# An antibody Fv against a Geodermatophilus STAS domain

The target is a STAS domain-containing protein from Geodermatophilus: MLHTHDRALVATLDRSAGTIRVSGHLTSLGADLVRGTADQLRSDGHLRVTLDVRGVRAADDEGWAVLRELHRDFRRDGGELLIRG

The starting Fv, numbered sequentially along each chain: VH: DVQLQESGPSLVKPSQTLSLTCSVTGDSGSFKRSSWIRKFPGNRLEYMGYVDHKGNSHYNPSLKSRISITRDTSKNQYYLDLNSVTTEDTATYYCANGLGSYWGQGTLVTVSA VL: DIVLTQSPATLSVTPGNSVSLSCRASQSIHENLHWYQQKSHESPRLLIKFASELESGIPSRFSGSGSGTDFTLSINSVETEDFGMYFCQQVKNKIHTFGGGTKLEIK

Here is the predicted structure of the unmutated complex.
């Protein structure tokens, strides 16, 4: 069982700017939180969503795979997921 | 590489429905968001609406009662229907991708008796 | 409702000189502004995306700046092929409204 505090991703949302700032661990669970948040911003009409991952301390392959899929999904919609690393 | 091309009638009578097709080539995997824009005489551009990757349509409120934007995933085509046209709907009609990096060539539609 | 106001309506310039075009939004759109060029009988051509990002294939004499409500398109050393209409477009909301345009013409 993962200790949620040690593996948690913390996300701060600037809804007006379309920006998600994240810190902590990027696991598949944390990346799913990011996906849901980004999807909501896309539904709100944001053509570009900015994902700031500079605060991520560690990431696993599953977490990165979720973000790559999300990046591809944004491009299919004619938009952009800008990852700021 | 993505290419867009508008097609449809160049002349429509008042009170009829204007129907246009946007054909997309070079994007064989899935539909992308496609927008319809028109340019009036006098160089004014109007964003009409779009259909998103999930198939939901979003319309300019000024046109909401008259406009329908749909798609056919099997043909990579997007459709514009504008009901009850008047001479004020005379314009060049364009389709474009979501970022606006690709536009069709445009098709002039004249509404005249 | 986000309204974009472009100024001036017409800008006359001698080739070789530099110009700046203004676009003002009625409320903050952050960096969600695109600039287009449209020459007679052509489709709009994307020049600048997201306020300041030069689109691939666009000459570096074009640049964009600003955020929030005040935006500028700059053209260094205008060339004869640059004459035509210039439009800003906000892309913050679902309905991407355009400004009224600036006509760039030879002086």
């Amino acid at each position: 069982m993962l200790h949620t505090h040690d593996r948690a991703l913390v996300a701060t949302l600037d809804r007006s700017a379309g920006t998600i700032r994240v810190s902590g661990h990027l696991t598949s669970l944390g990346a799913d939180l990011v996906r849901g948040t980004a999807d909501q911003l896309r539904s709100d009409g944001h053509l570009r969503v900015t994902l700031d991952v500079r605060g991520v301390r560690a990431a696993d392959d599953e977490g990165w795979a979720v973000l790559r899929e999300l990046h591809r999904d944004f491009r299919r919609d004619g938009g952009e997921l800008l990852i700021r690393g | 590489d993505v290419q867009l091309q508008e097609s449809g009638p160049s002349l429509v009578k008042p009170s009829q429905t204007l129907s246009l097709t946007c054909s997309v080539t070079g994007d064989s995997g899935s539909f992308k968001r496609s927008s319809w824009i028109r340019k009036f005489p006098g160089n004014r551009l109007e964003y009409m609406g779009y259909v998103d990757h999930k198939g939901n349509s979003h319309y300019n409120p000024s046109l909401k009662s008259r406009i329908s934007i749909t798609r056919d995933t099997s043909k990579n085509q997007y459709y514009l229907d504008l009901n009850s046209v008047t001479t004020e709907d005379t314009a060049t009609y364009y389709c474009a991708n979501g970022l606006g990096s690709y536009w069709g060539q445009g098709t002039l539609v004249t509404v005249s008796a | 409702d986000i309204v974009l106001t472009q100024s001036p309506a017409t800008l006359s310039v001698t080739p070789g000189n530099s110009v700046s075009l203004s676009c003002r939004a009625s409320q903050s759109i952050h960096e969600n502004l695109h600039w287009y060029q449209q020459k007679s009988h052509e489709s709009p051509r994307l020049l600048i995306k997201f306020a300041s990002e030069l689109e691939s294939g666009i000459p570096s004499r074009f640049s964009g700046s600003g955020s929030g409500t005040d935006f500028t398109l700059s053209i260094n050393s205008v060339e004869t092929e640059d004459f035509g209409m210039y439009f800003c477009q906000q892309v913050k909301n679902k309905i991407h409204t355009f400004g009224g345009g600036t006509k760039l013409e030879i002086k």

Every structure and binding outcome here is a computed prediction, and nothing has been measured.

## The heavy chain around Arg42 and Leu47

Swap H:Arg33 to Glu and the binder ends up stronger in the prediction. (H: and L: mark the heavy and light chains; unprefixed residues are the target's.) In CDR-H1, the arginine lies against Leu47, whereas glutamate forms a salt bridge with Arg42. Charge pairing probably outweighs the hydrogen bond H:His53 loses to Arg42. This variant becomes the incumbent, the best design so far.

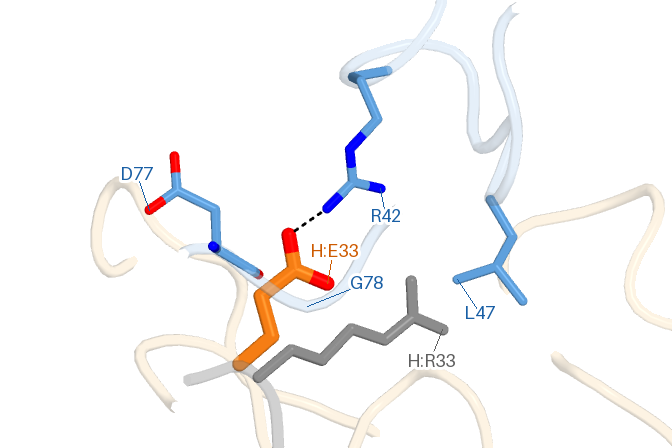
H:Arg33 to Glu near Arg42 and Leu47, with the old side chain gray, the new one orange and target residues blue. Here and below, any dashes link polar atoms that lie close in one sampled model; a bond that most other predictions lack is treated as absent in the text.

Predicted binding with H:His53 to Asn, H:Leu99 to His and L:Lys94 to Arg together worsens. H:Asn53 adds a hydrogen bond to Asp77, and H:His99 keeps leucine's contacts with Leu47 and Gly78. L:Arg94 trades contact with Gly45 for a hydrogen bond to the Ser43 backbone. These contacts leave the decline unexplained, and no single swap can be blamed.

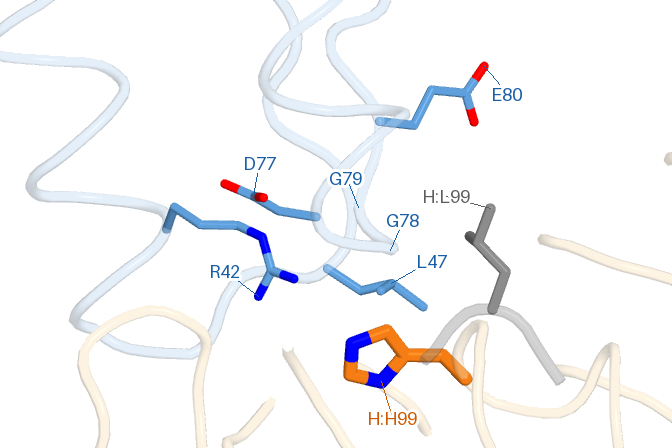
H:Leu99 to His near Leu47, Asp77 and Gly78.

What H:Gly98 to Phe does to predicted binding is reduce it. This CDR-H3 glycine only grazes Leu47 and Gly78, while the ring rests on Leu47. That hydrophobic pairing looks sensible, but the surrounding loop may accommodate it poorly. The incumbent stays.

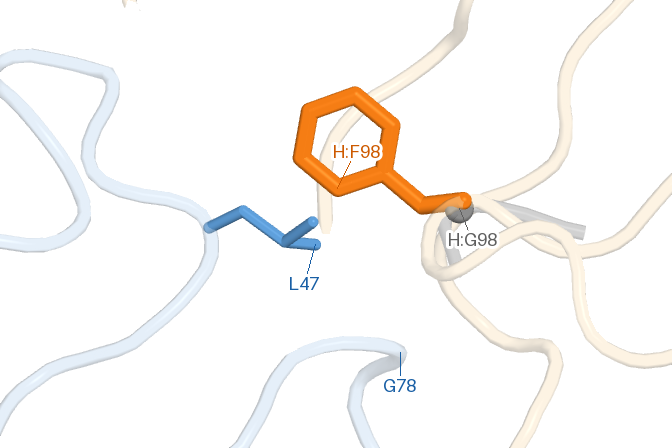
H:Gly98 to Phe beside Leu47 and Gly78.

Combining H:Glu33 to Tyr, H:Leu99 to Gly and H:Ser101 to Asn strengthens modelled binding, giving a new incumbent. Tyrosine replaces the salt bridge with packing against Gly45, Leu47 and Asp77. H:Gly99 gives up leucine's packing and makes a backbone-to-backbone hydrogen bond with Asp77, while H:Asn101 merely brushes Gly78.

Elsewhere, the H:Lys32 backbone bonds to Asp77, and H:Tyr50 to the Ser43 and Gly45 backbones, although H:His53 leaves Asp77 and L:His30 loses its Ser16 bond. The heavy chain seems to settle differently, but the credit belongs to the three swaps jointly.

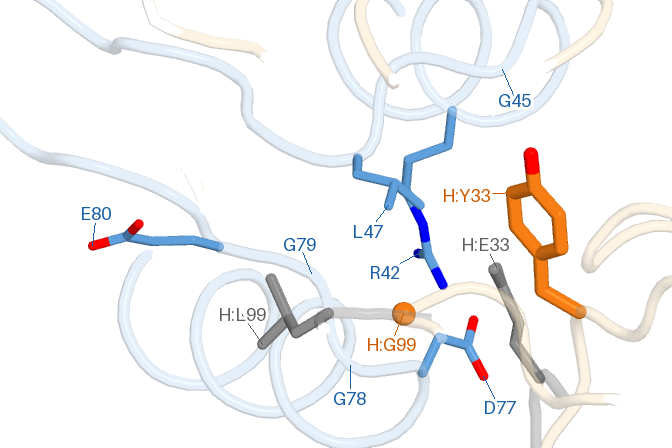
H:Glu33 to Tyr and H:Leu99 to Gly near Arg42, Gly45, Leu47 and Asp77.

Swap H:Gly99 to Arg and the binder ends up far weaker in the model. Arginine hardly reaches Gly78, and the backbone bond to Asp77 disappears. So do the H:Lys32 bond and H:Tyr33 packing there, along with L:Phe50's contact with Glu80. Glycine probably allows a close approach that a long side chain prevents.

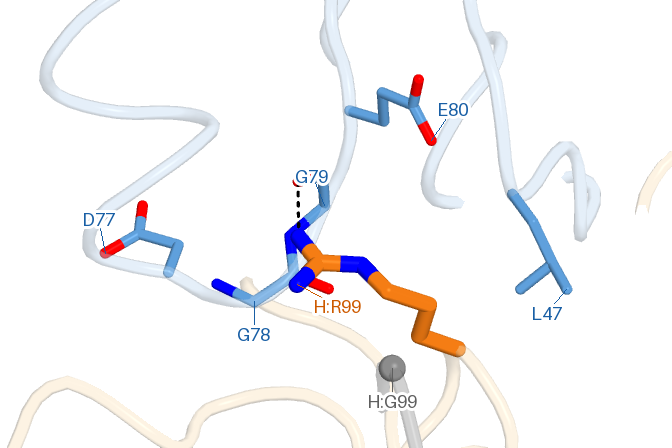
H:Gly99 to Arg near Asp77 and Gly78.

## CDR-H2 and the light-chain loops

Computed binding with H:His53 to Tyr worsens. Histidine lies across Asp39, Arg42 and Ser43 on a target helix, whereas tyrosine touches only Asp39, adding a hydrogen bond there. The new bond apparently does not repay the lost coverage.

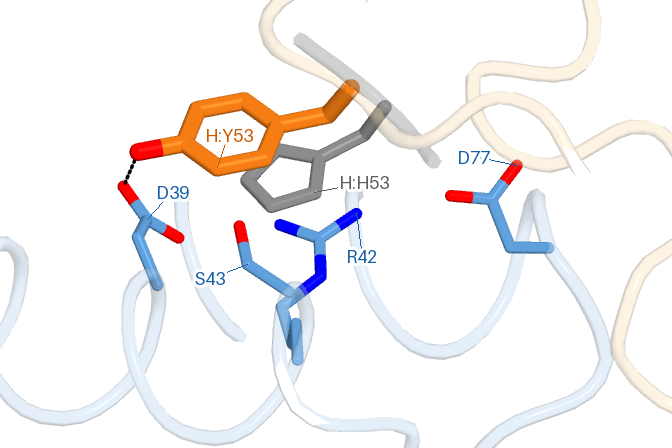
H:His53 to Tyr beside Asp39, Arg42 and Ser43.

What L:Asn32 to Ile does to predicted binding is reduce it sharply. Both residues sit at the margin, asparagine near Arg48 and isoleucine near Ala17. L:His30 regains its Ser16 bond, but L:Phe50 loses Glu80. The branched, nonpolar side chain may disturb how CDR-L1 supports its neighbours.

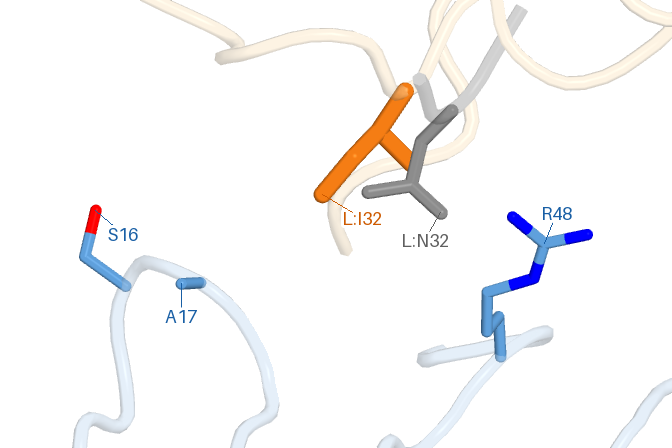
L:Asn32 to Ile near Ala17 and Arg48.

Combining H:His53 to Tyr, H:Gly99 to Leu and L:Asn93 to Gly greatly weakens modelled binding. H:Tyr53 now packs against Arg42 and bonds to Ser43, while L:Gly93 stays as peripheral as asparagine. H:Leu99 bonds to the Gly78 backbone instead of Asp77, which also loses its H:Lys32 bond and H:Tyr33 packing. The resemblance to the H:Arg99 variant suggests bulk at H:99 is costly, though this step cannot isolate it.

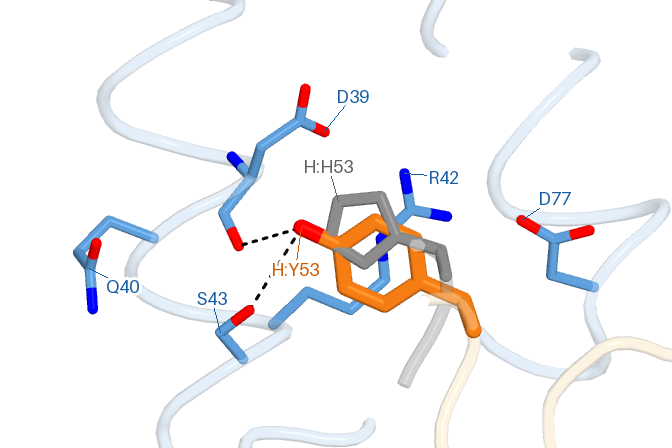
H:His53 to Tyr near Asp39, Arg42 and Ser43.

Swap L:Phe50 to Tyr and the binder is predicted to end up far weaker. This CDR-L2 phenylalanine spans Leu47, Arg48 and Glu80. Tyrosine bonds to the Arg48 backbone but packs only against that residue, and H:His58 loses its bond to the Ser43 backbone. Satisfying the hydroxyl may pull the ring out of a better position.

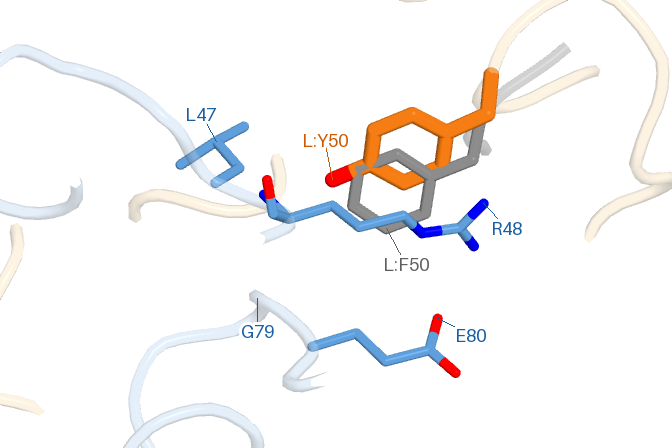
L:Phe50 to Tyr beside Leu47, Arg48 and Glu80.

Expected binding with L:Lys92 to Tyr worsens. The CDR-L3 lysine lies against Ser16 while its backbone bonds to His46. Tyrosine exchanges both contacts for a hydrogen bond to the Ser16 backbone, so the flexible lysine seems to fit better.

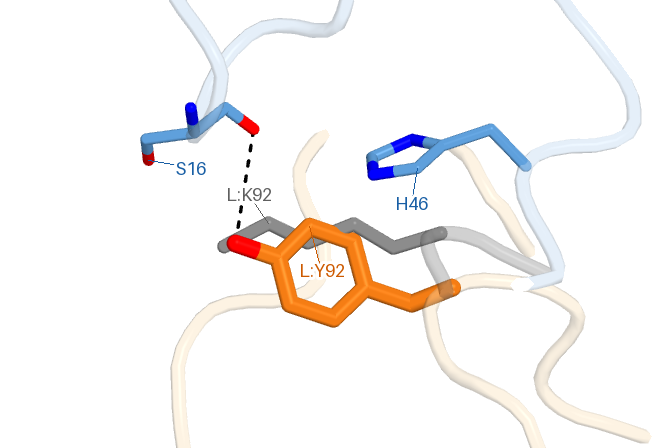
L:Lys92 to Tyr near Ser16 and His46.

What H:Asp52 to Asn does to computed binding is reduce it greatly. Both residues touch Ser43, but the hydrogen bond moves from the serine's side chain to its backbone. New contacts appear nearby, yet H:Tyr33 loses its packing on Asp77, H:His53 leaves Asp39, and H:His58 releases Ser43. The carboxylate, a strong acceptor for a hydroxyl, probably keeps CDR-H2 aligned.

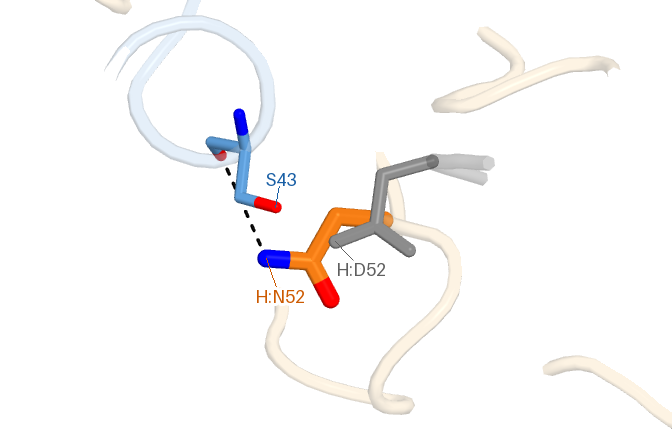
H:Asp52 to Asn beside Ser43.

L:Asn93 to Arg leaves predicted binding essentially unchanged, and the incumbent stays. Either side chain only skims Asp44 and Gly45, so the added charge forms no salt bridge. Gains elsewhere, such as H:Phe31 against Asp77, may offset losses such as the H:Tyr50 bond to Gly45.

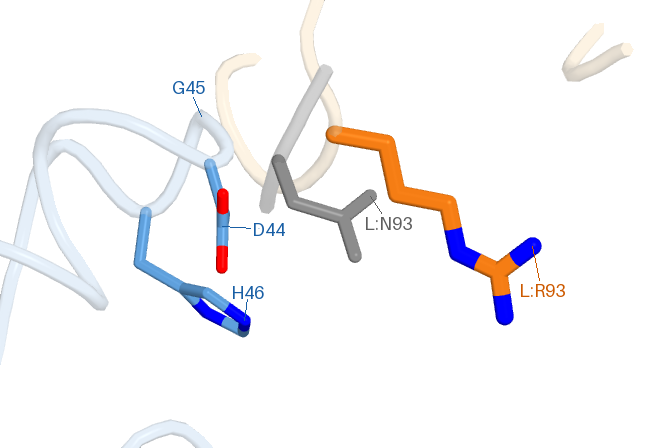
L:Asn93 to Arg near Asp44 and Gly45.

Swap L:Glu31 to Tyr and the binder ends up much weaker in the prediction. Glutamate scarcely contacts Arg48, while tyrosine packs against it, and L:Phe50 again loses Glu80. The ring may displace L:Phe50, or the lost negative charge near Arg48 may matter.

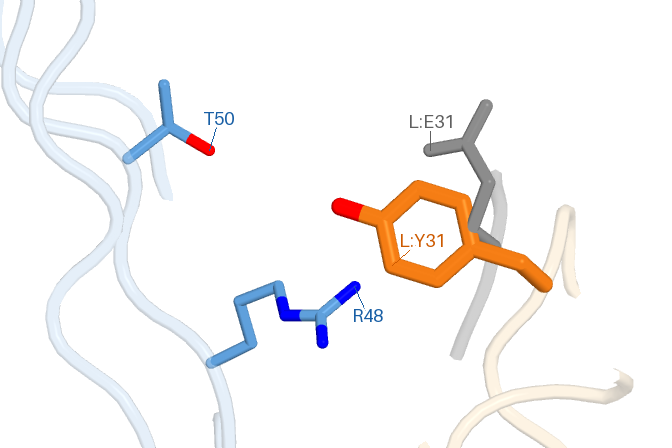
L:Glu31 to Tyr near Arg48 and Thr50.

## CDR-H3 against Leu47 and Asp77

Predicted binding with H:Gly98 to Phe improves, and this variant becomes the incumbent. Where glycine only grazes Leu47 and Asp77, the ring packs against both and against Gly45. The same swap was unfavorable alongside H:Glu33, H:Leu99 and H:Ser101, when it reached only Leu47. Their replacements presumably make room for it, so a swap's value depends on its surroundings.

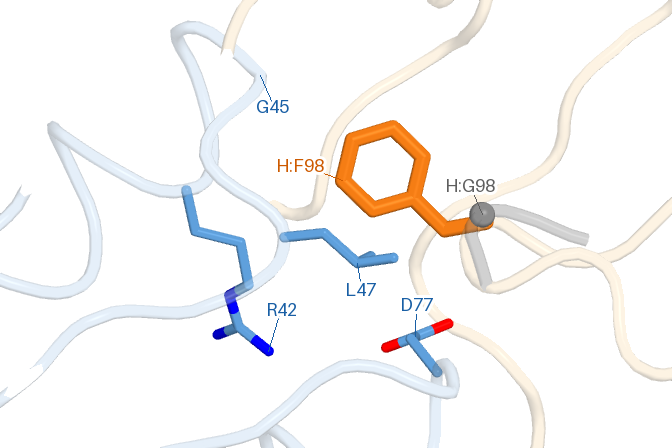
H:Gly98 to Phe among Gly45, Leu47 and Asp77.

What H:Phe98 to Ala does to modelled binding is reduce it, so phenylalanine stays. Alanine makes only glancing contact with Leu47 and Asp77, and the H:Tyr33 backbone loses its Asp77 bond, although H:Ser30 reaches Arg76. This supports the idea that the ring fills space a methyl group cannot.

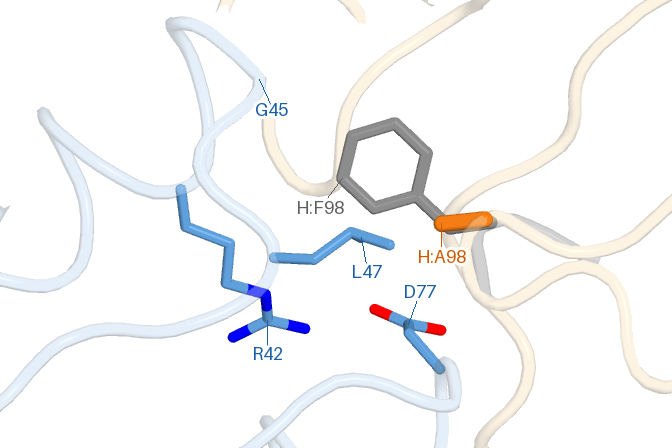
H:Phe98 to Ala near Gly45, Leu47 and Asp77.

## The whole interface

The best design carries H:Arg33 to Tyr, H:Gly98 to Phe, H:Leu99 to Gly and H:Ser101 to Asn. It is predicted to bind far better than the starting Fv, with a confidently modelled interface.

Its sequence is: VH: DVQLQESGPSLVKPSQTLSLTCSVTGDSGSFKYSSWIRKFPGNRLEYMGYVDHKGNSHYNPSLKSRISITRDTSKNQYYLDLNSVTTEDTATYYCANFGGNYWGQGTLVTVSA VL: DIVLTQSPATLSVTPGNSVSLSCRASQSIHENLHWYQQKSHESPRLLIKFASELESGIPSRFSGSGSGTDFTLSINSVETEDFGMYFCQQVKNKIHTFGGGTKLEIK

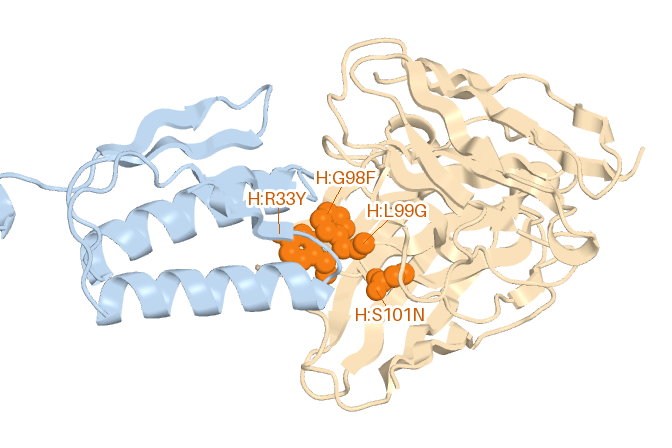
The final complex, with the target pale blue, the binder pale orange and side chains that differ from the start as orange spheres.

The predictions favor a binder that covers Leu47, reaches Asp77 and hydrogen-bonds along the backbone from Ser43 to Leu47. In the heavy chain, that means aromatic rings at H:33 and H:98, with glycine at H:99 for a close backbone approach. The target helix is best met by aspartate at H:52 and histidine at H:53, with H:Tyr50 bonding to the Ser43 and Gly45 backbones.

In the light chain, the predictions favor phenylalanine at L:50 across Leu47, Arg48 and Glu80, with L:Glu31, L:Asn32 and L:Lys92 retained. L:Glu53 pairs with Arg48 throughout the comparison of start and finish, though it was never varied, and L:93 tolerates arginine.

They argue against bulk at H:99, a neutral amide at H:52, and swaps that pull L:Phe50 off Glu80. Above all, avoid buying one new hydrogen bond at the cost of broader packing, as tyrosine does at H:53 and L:50.